# Mutating a nanobody against an HPr-like protein

The target is the catabolite repression HPr-like protein (phosphocarrier protein) of Salipaludibacillus: MEKKLMFCIPKGGFTVRESLEFVNFNSSFECEVSVVKNNRTINAKSILGTLSLLSTSKSGEELMIHLNGEDAEYASQQIARFIDKKITKANSKLDFSKPVESWL

The starting binder is a nanobody: QVQLQESGGGLVQAGGSLRLSCAASGSLSNFLSVGWYRQAPGKQRELVAVIFELGTNYADSVKGRFTISRDNAKNTVYLQMDSLRPEDTAVYYCNAQLFTDNGERYWGQGTQVTVSS

Co-folded model of the target and the binder:
Amino acid sequence: MEKKLMFCIPKGGFTVRESLEFVNFNSSFECEVSVVKNNRTINAKSILGTLSLLSTSKSGEELMIHLNGEDAEYASQQIARFIDKKITKANSKLDFSKPVESWL
Amino acid sequence: QVQLQESGGGLVQAGGSLRLSCAASGSLSNFLSVGWYRQAPGKQRELVAVIFELGTNYADSVKGRFTISRDNAKNTVYLQMDSLRPEDTAVYYCNAQLFTDNGERYWGQGTQVTVSS
């Protein structure tokens, strides 16, 4: 019922639009979804908290996503794919050496 | 201002397939998400599937049987429903959330799906 997912902030970071999409995507799952950076834990279903955290995060920084609930395994897989697609979109000009699906 | 029109509902036997369409009056790029909800008689409206630019989600009861997709050129979102069961019988509603600060949501009028045993 508990899952942890690590990811790096992709090239170019998260825009306001991308952060809103991320929050609403997280909100479509029943489990609790939190973003942890350093000693801060933010409800990843909260627009204000998540925007604040992501706007102060730079490309390459690591964040943890903490999931707790019955759908946590499924949600972690879908959020990882979401992040993979964001990474692929950010790198689309330069890196064709590794398909995103192998990352999961 | 934004209008959503569902189509593709009907009567089908268990094990059969249907494809629902949700045509939007504006560009799909204006939406944060587009989804399908359903409501059976005497039940609460529940999420079936939702599509974002970078992700999709499905209710547990439909995973592996239903597929949501979008066609930006036609401003249309589809729900492919395979391996239908009598418990899938409901009115299916399209819902779109605008990509604006207030996150306005728009609902279609619904399309009936009836699955006979």
């Amino acid at each position: 019922m508990e899952k942890k997912l690590m990811f790096c902030i992709p090239k170019g970071g998260f825009t306001v639009r991308e952060s809103l999409e991320f929050v609403n995507f997280n909100s479509s799952f029943e489990c609790e979804v939190s973003v942890v950076k350093n000693n801060r834990t933010i409800n990843a279903k909260s627009i204000l908290g998540t925007l604040s955290l992501l706007s102060t995060s730079k490309s390459g920084e690591e964040l943890m996503i903490h999931l707790n609930g019955e759908d946590a395994e499924y949600a972690s897989q879908q959020i990882a794919r979401f992040i993979d697609k964001k990474i692929t979109k950010a790198n689309s000009k330069l890196d064709f050496s590794k398909p995103v699906e192998s990352w999961l | 201002q934004v209008q959503l029109q569902e189509s593709g509902g009907g009567l089908v036997q268990a094990g059969g397939s249907l494809r629902l369409s949700c045509a939007a009056s504006g560009s799909l790029s204006n939406f944060l998400s587009v989804g399908w909800y359903r409501q059976a008689p005497g039940k609460q409206r529940e999420l079936v599937a939702v599509i974002f630019e970078l992700g999709t989600n499905y209710a547990d009861s439909v995973k592996g049987r239903f597929t949501i997709s979008r066609d930006n050129a036609k401003n249309t979102v589809y729900l492919q429903m395979d391996s239908l069961r009598p418990e899938d019988t409901a009115v299916y509603y399209c819902n779109a959330q605008l990509f604006t600060d207030n996150g306005e949501r728009y609902w279609g009028q619904g399309t009936q799906v009836t699955v006979s045993s």

Residues are numbered sequentially along each chain, not by an antibody scheme. The site is mostly helical, with one stretch running from target Arg17 to Phe29 and another from Tyr74 to Lys89. The nanobody meets it mainly through its loops CDR1, CDR2 and CDR3.

All structures and outcomes here come from computation, not from experiment. Each round mutates the current lead, the best design so far, and only improvements are carried forward.

## Round 1: N57A + F99D

Binder Asn57 in CDR2 hydrogen-bonds to target Ser28 and rests against Phe29, while binder Phe99 in CDR3 lies on target Arg17 and Leu20. What do alanine and aspartate do in their places?

Computed binding goes down sharply, and no reliable pose emerges. Alanine cannot make side-chain hydrogen bonds, and aspartate puts a charge near a nonpolar leucine, so either could be responsible.

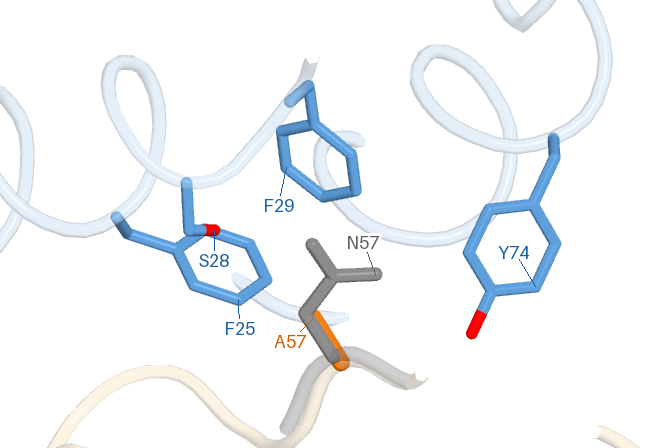
N57A laid onto the earlier pose, with the old side chain gray, the new one orange and target Phe25, Ser28, Phe29 and Tyr74 blue. Throughout, dashed lines are the polar contacts of just the one model drawn; the description keeps to bonds found in a majority of the models.

## Round 2: G55R

Binder Gly55 in CDR2 grazes target Glu21, Phe25 and Phe82. How does arginine fare here?

The calculation strongly disfavors it and cannot place the nanobody with confidence. There is probably too little room for a long side chain, or the loop may need glycine's flexible backbone.

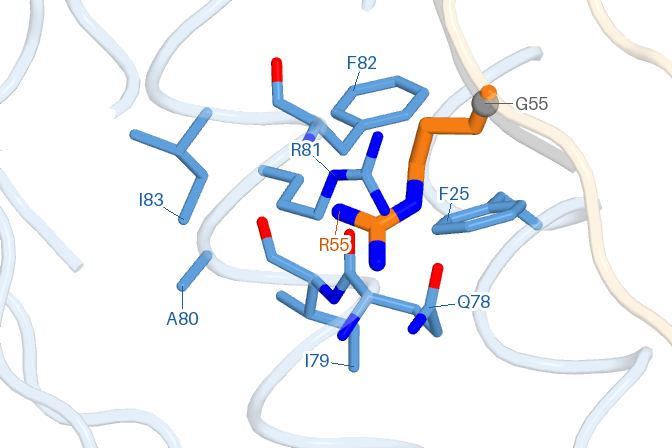
G55R laid onto the earlier pose, near target Phe25, Gln78 and Phe82.

## Round 3: E53T + N57Y

Binder Glu53 in CDR2 forms a salt bridge with target Lys89 and a backbone hydrogen bond with target Glu21, whose like charge lies close by. Binder Asn57 hydrogen-bonds to target Ser28. What follows when they become threonine and tyrosine?

The pair is predicted to destabilize the complex severely, leaving its geometry uncertain. Losing the salt bridge or asparagine's hydrogen bonds may outweigh any relief from charge repulsion.

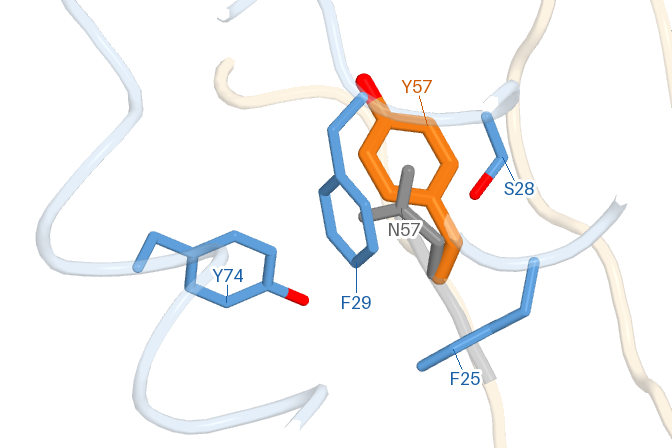
N57Y laid onto the earlier pose, beside target Ser28 and Phe29.

## Round 4: F31L + D101I

Neither binder Phe31 in CDR1 nor Asp101 in CDR3 touches the target consistently. Does it matter if they become leucine and isoleucine?

The change is predicted to strengthen binding, and both mutations enter the current lead. Binder Leu31 makes a backbone hydrogen bond to target Arg17 and packs against target Trp103. Binder Asn75 also reaches that tryptophan, and binder Glu53 and Arg70 meet target Leu104. Binder Ile101 has no steady partner. The added packing may help, as may removing a charge, but the two mutations cannot be separated here.

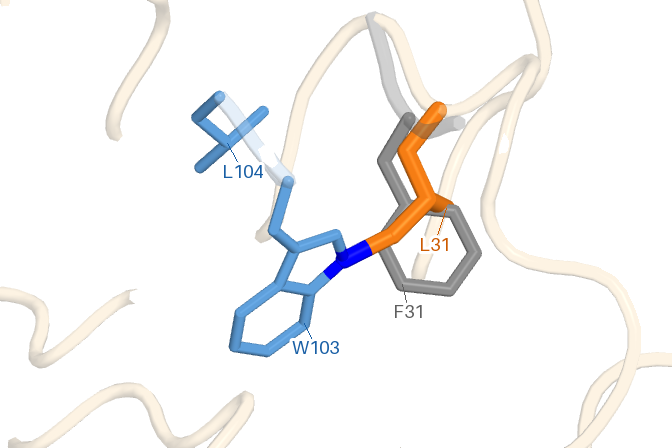
F31L with target Trp103 and Leu104.

## Round 5: F52M

Binder Phe52 in CDR2 sits against target Glu21, Asn24 and Phe25. What happens with methionine, also nonpolar but flexible?

Predicted binding weakens greatly, with no dependable pose. This patch of helix seems to need the flat aromatic ring, beyond hydrophobicity alone.

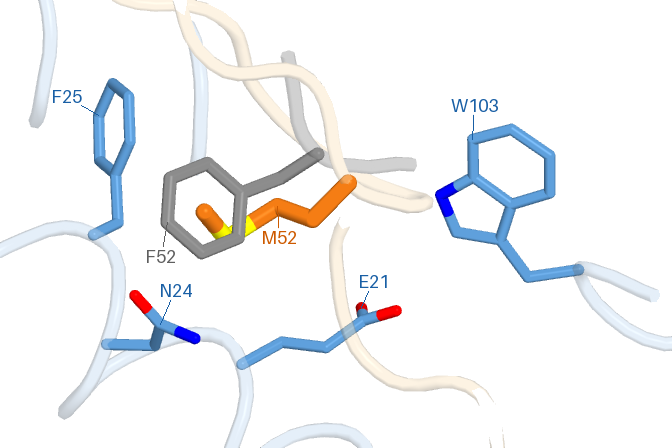
F52M with target Glu21, Asn24, Phe25 and Trp103.

## Round 6: L31F + F99A

Binder Leu31 contacts target Arg17 and Trp103, and binder Phe99 now covers target Val16, Arg17 and Leu20. What comes of restoring Phe31 while trimming position 99 to alanine?

Computed binding goes up, so the current lead becomes the starting sequence with F99A + D101I. Binder Phe31 keeps the backbone hydrogen bond to target Arg17, which binder Ala99 only brushes. The contacts with target Trp103 and Leu104 disappear.

These losses do not explain the gain. A smaller residue at 99 may let CDR3 settle differently, though neither mutation is tested alone.

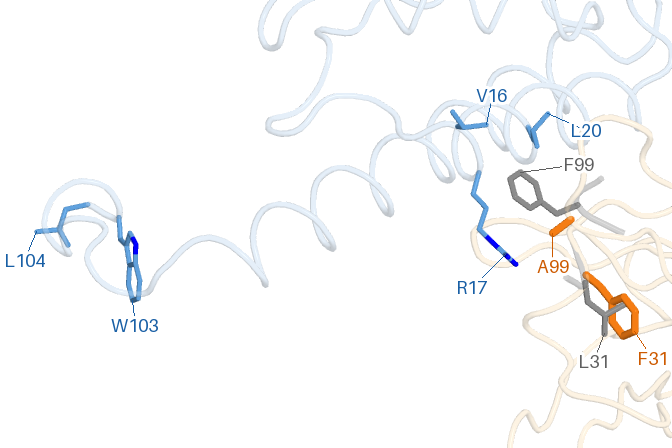
L31F + F99A with target Val16, Arg17, Leu20 and Trp103.

## Round 7: S29P + L54K

Binder Ser29 in CDR1 makes a backbone hydrogen bond to target Arg17. Binder Leu54 in CDR2 makes one to target Glu21 and leans on target Phe82 and Lys86. How do proline and lysine compare?

They are heavily disfavored by the calculation, which finds no convincing arrangement. Proline may distort CDR1, while lysine would bring positive charge to a helix already rich in lysines.

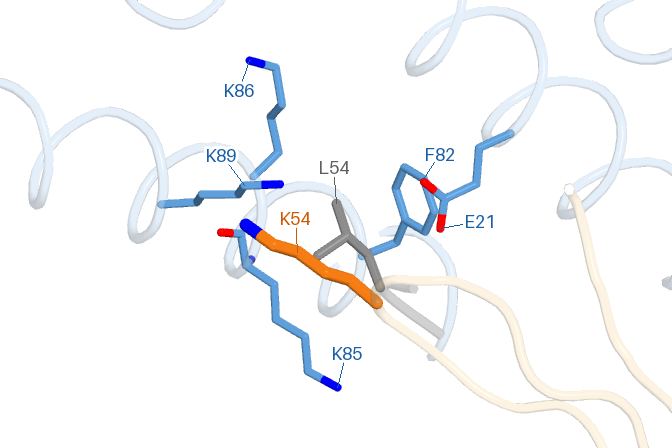
L54K laid onto the earlier pose, among target Phe82, Lys85, Lys86 and Lys89.

## Round 8: Q97K + I101V

In the current lead's CDR3, Gln97 hydrogen-bonds to target Asn24, and Ile101 now packs against target Leu20. What is the effect of lysine and valine?

Computed binding falls steeply, and the pose becomes unreliable. Lysine may be a poor substitute for glutamine's neutral amide, although this round cannot exclude a cost from valine.

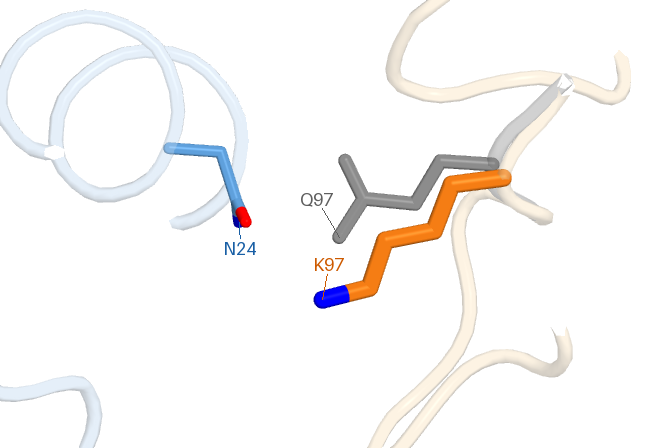
Q97K laid onto the earlier pose, beside target Asn24.

## Round 9: G55A + T56I

In CDR2, binder Gly55 lightly touches target Phe25 and Phe82, and binder Thr56 skims target Phe25 and Gln78. What if both grow a little?

A large destabilization of the complex is predicted, with no clear pose. As with arginine earlier, crowding or backbone strain at position 55 is plausible, but isoleucine could also contribute.

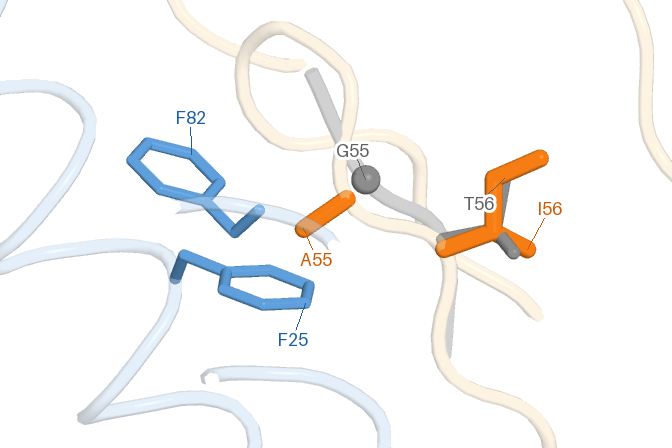
G55A + T56I laid onto the earlier pose, with target Phe25 and Phe82.

## Round 10: T56I

Binder Thr56 makes only glancing contact with target Phe25 and Gln78. What does isoleucine do by itself?

It is predicted to stabilize the complex and joins the current lead. Binder Ile56 brushes target Phe25, Tyr74 and Gln78, and binder Tyr58 gains a backbone hydrogen bond to target Tyr74. The benefit may therefore come from a small shift of the loop. The result also points to G55A as the liability in round 9.

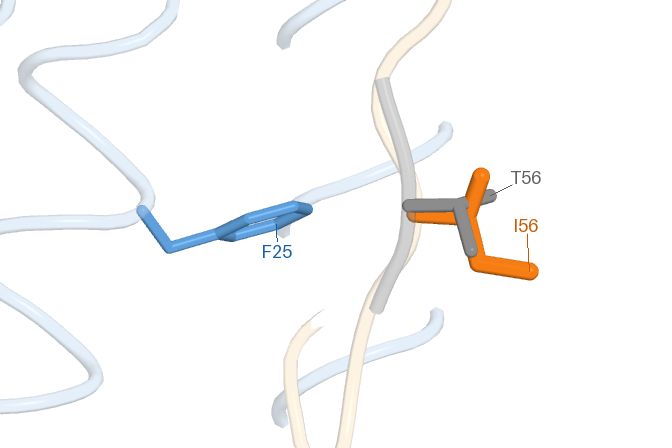
T56I with target Phe25.

## Round 11: F31Y + E53W

Binder Phe31 has a backbone hydrogen bond to target Arg17, and binder Glu53 pairs with target Lys89 while lying near Glu21. How does the interface respond to tyrosine and tryptophan?

The mutations are predicted to weaken binding drastically, and no trustworthy pose remains. Tryptophan, like threonine before it, cannot form the salt bridge. That is a plausible shared cause, though each comes with a second mutation.

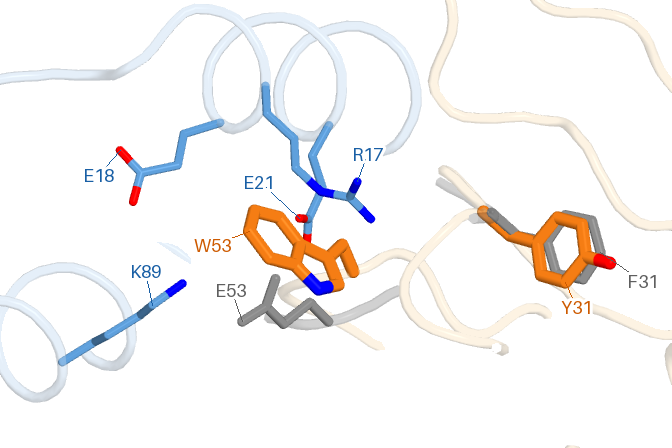
F31Y + E53W laid onto the earlier pose, with target Arg17, Glu18, Glu21 and Lys89.

## Round 12: F52I + G55A

Binder Phe52 rests on target Glu21, Asn24 and Phe25, while binder Gly55 grazes target Glu21, Phe25 and Phe82. Where do isoleucine and alanine take the design?

It falls far behind the current lead in computed binding, without a settled pose. Both earlier suspicions apply: the aromatic ring is gone, and a methyl group occupies the glycine position.

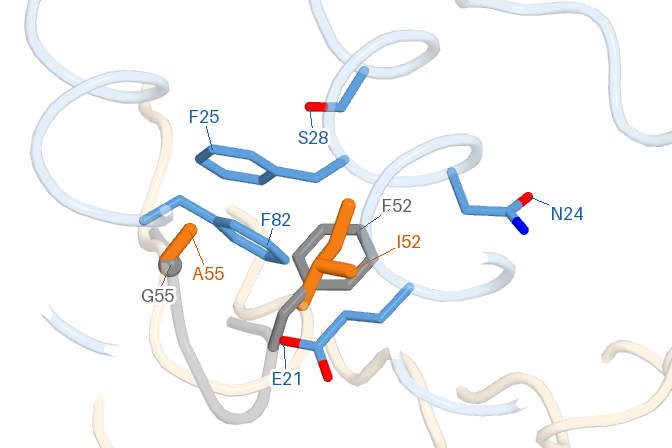
F52I + G55A laid onto the earlier pose, with target Glu21, Asn24, Phe25 and Phe82.

## Round 13: Q97K + T100S

Binder Gln97 hydrogen-bonds to target Asn24, and nearby binder Thr100 just reaches target Leu20. What happens when lysine at 97 is paired with serine at 100?

The calculation strongly disfavors the pair and leaves the binding mode unresolved. Q97K is common to this round and round 8, making it the likelier cause.

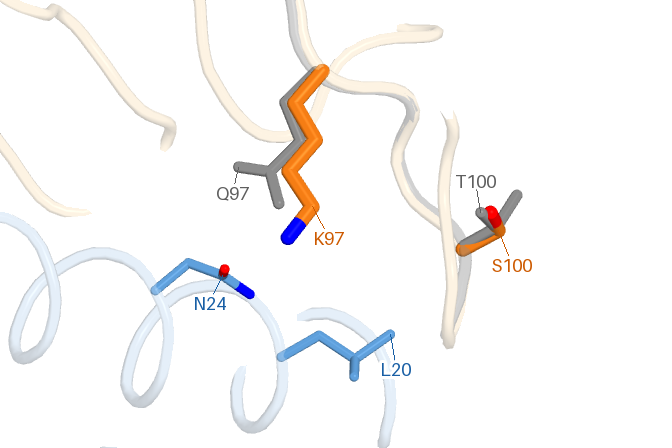
Q97K + T100S laid onto the earlier pose, with target Leu20 and Asn24.

## Round 14: I101V

Binder Ile101 lies against target Leu20. Does shortening it by one carbon make a difference?

Computed binding is about the same, and the current lead keeps isoleucine. Valine still packs against target Leu20, so either branched side chain seems sufficient. This further implicates Q97K in round 8.

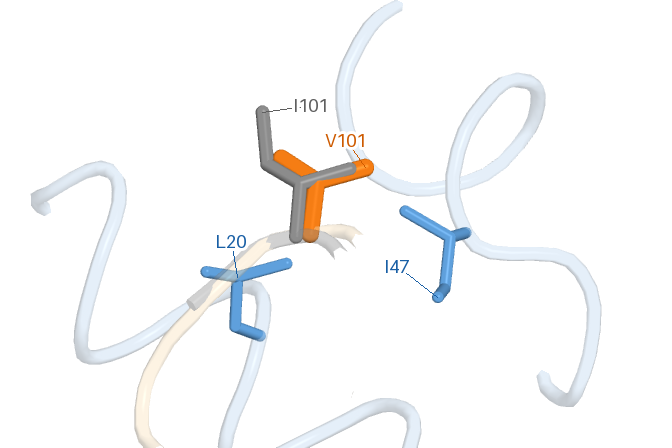
I101V with target Leu20 and Ile47.

## Round 15: G55P

Binder Gly55 sits lightly against target Glu21, Phe25 and Phe82. What does a rigid proline do there?

It is predicted to destabilize the complex greatly, and the nanobody finds no reliable placement. Arginine, alanine and proline all add bulk and restrict the backbone relative to glycine, so either effect could explain the pattern.

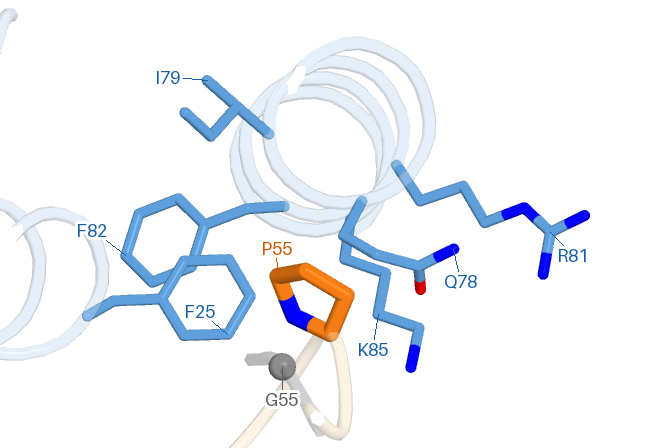
G55P laid onto the earlier pose, near target Phe25, Gln78 and Phe82.

## Round 16: L32S + I56V

Binder Leu32 in CDR1 nestles against target Leu20, Glu21 and Asn24, and binder Ile56 skims target Phe25, Tyr74 and Gln78. How do the smaller serine and valine perform?

Computed binding goes down, though the complex still has a defined pose. Binder Ser32 hydrogen-bonds to target Asn24, and binder Val56 keeps the same light contacts. Binder Phe52 gains packing against target Ser28, and binder Gln97 against target Asn24, but binder Ile101 loses target Leu20. The new contacts probably fail to repay the lost nonpolar cover on that leucine, although valine may share the blame.

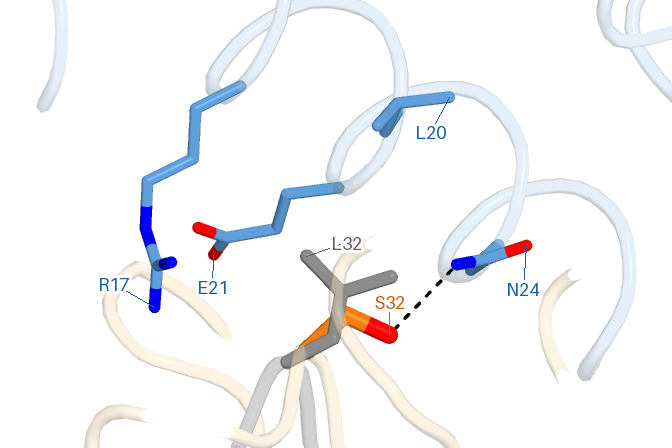
L32S with target Arg17, Leu20, Glu21 and Asn24.

## Round 17: F52Q + Q97S

Binder Phe52 packs against target Glu21, Asn24 and Phe25, and binder Gln97 hydrogen-bonds to the same asparagine. What results from glutamine at 52 and serine at 97?

Binding is predicted to be far weaker, with no credible pose. Glutamine lacks the ring, as methionine and isoleucine do, and serine may be too short to reach target Asn24.

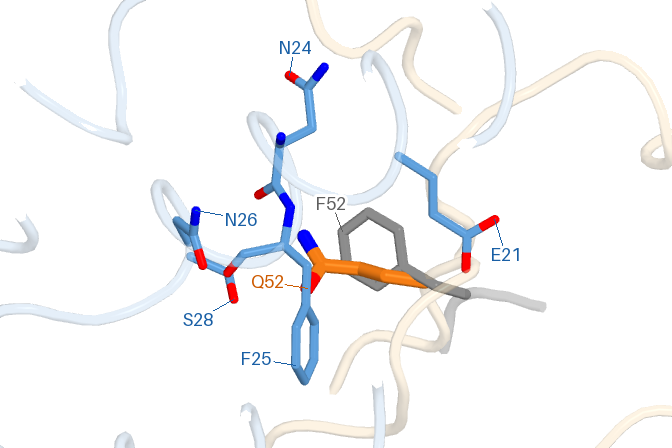
F52Q laid onto the earlier pose, with target Glu21, Asn24 and Phe25.

## The resulting design

The best design is the lead from round 10, which carries T56I + F99A + D101I and has far better predicted binding than the start.

Its sequence is: QVQLQESGGGLVQAGGSLRLSCAASGSLSNFLSVGWYRQAPGKQRELVAVIFELGINYADSVKGRFTISRDNAKNTVYLQMDSLRPEDTAVYYCNAQLATINGERYWGQGTQVTVSS

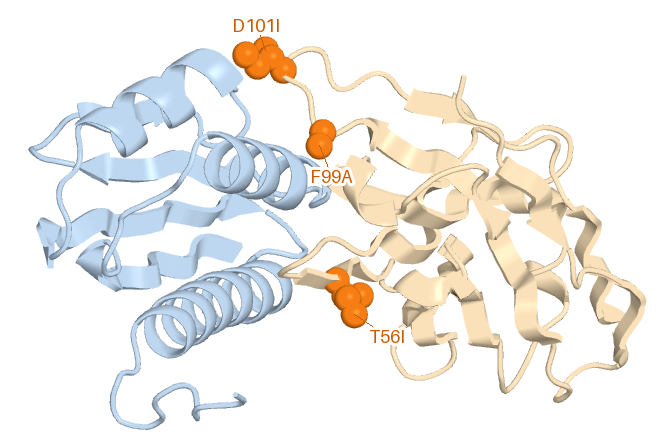
The whole final complex, with the target pale blue, the binder pale orange and the side chains of T56I + F99A + D101I as orange spheres.

## What this target wants from a binder

The predictions favor an interface built around CDR2. Binder position 52 suits an aromatic ring against target Glu21, Asn24 and Phe25, and position 55 suits glycine. Single mutations support both preferences.

Paired mutations suggest, less firmly, keeping the polar partners: binder Glu53 for target Lys89, binder Asn57 for target Ser28, and binder Gln97 for target Asn24. They likewise support leucine at binder position 32, against target Leu20, and at 54, against target Phe82. Binder Ser29 and Phe31 add backbone hydrogen bonds to target Arg17.

Around this core, the calculation favors isoleucine at binder position 56, and a small residue at 99 combined with isoleucine or valine at 101 to cover target Leu20. It argues against any side chain at 55, loss of the ring at 52, positive charge at 54 or 97, and trading nonpolar packing at 32 for a hydrogen bond.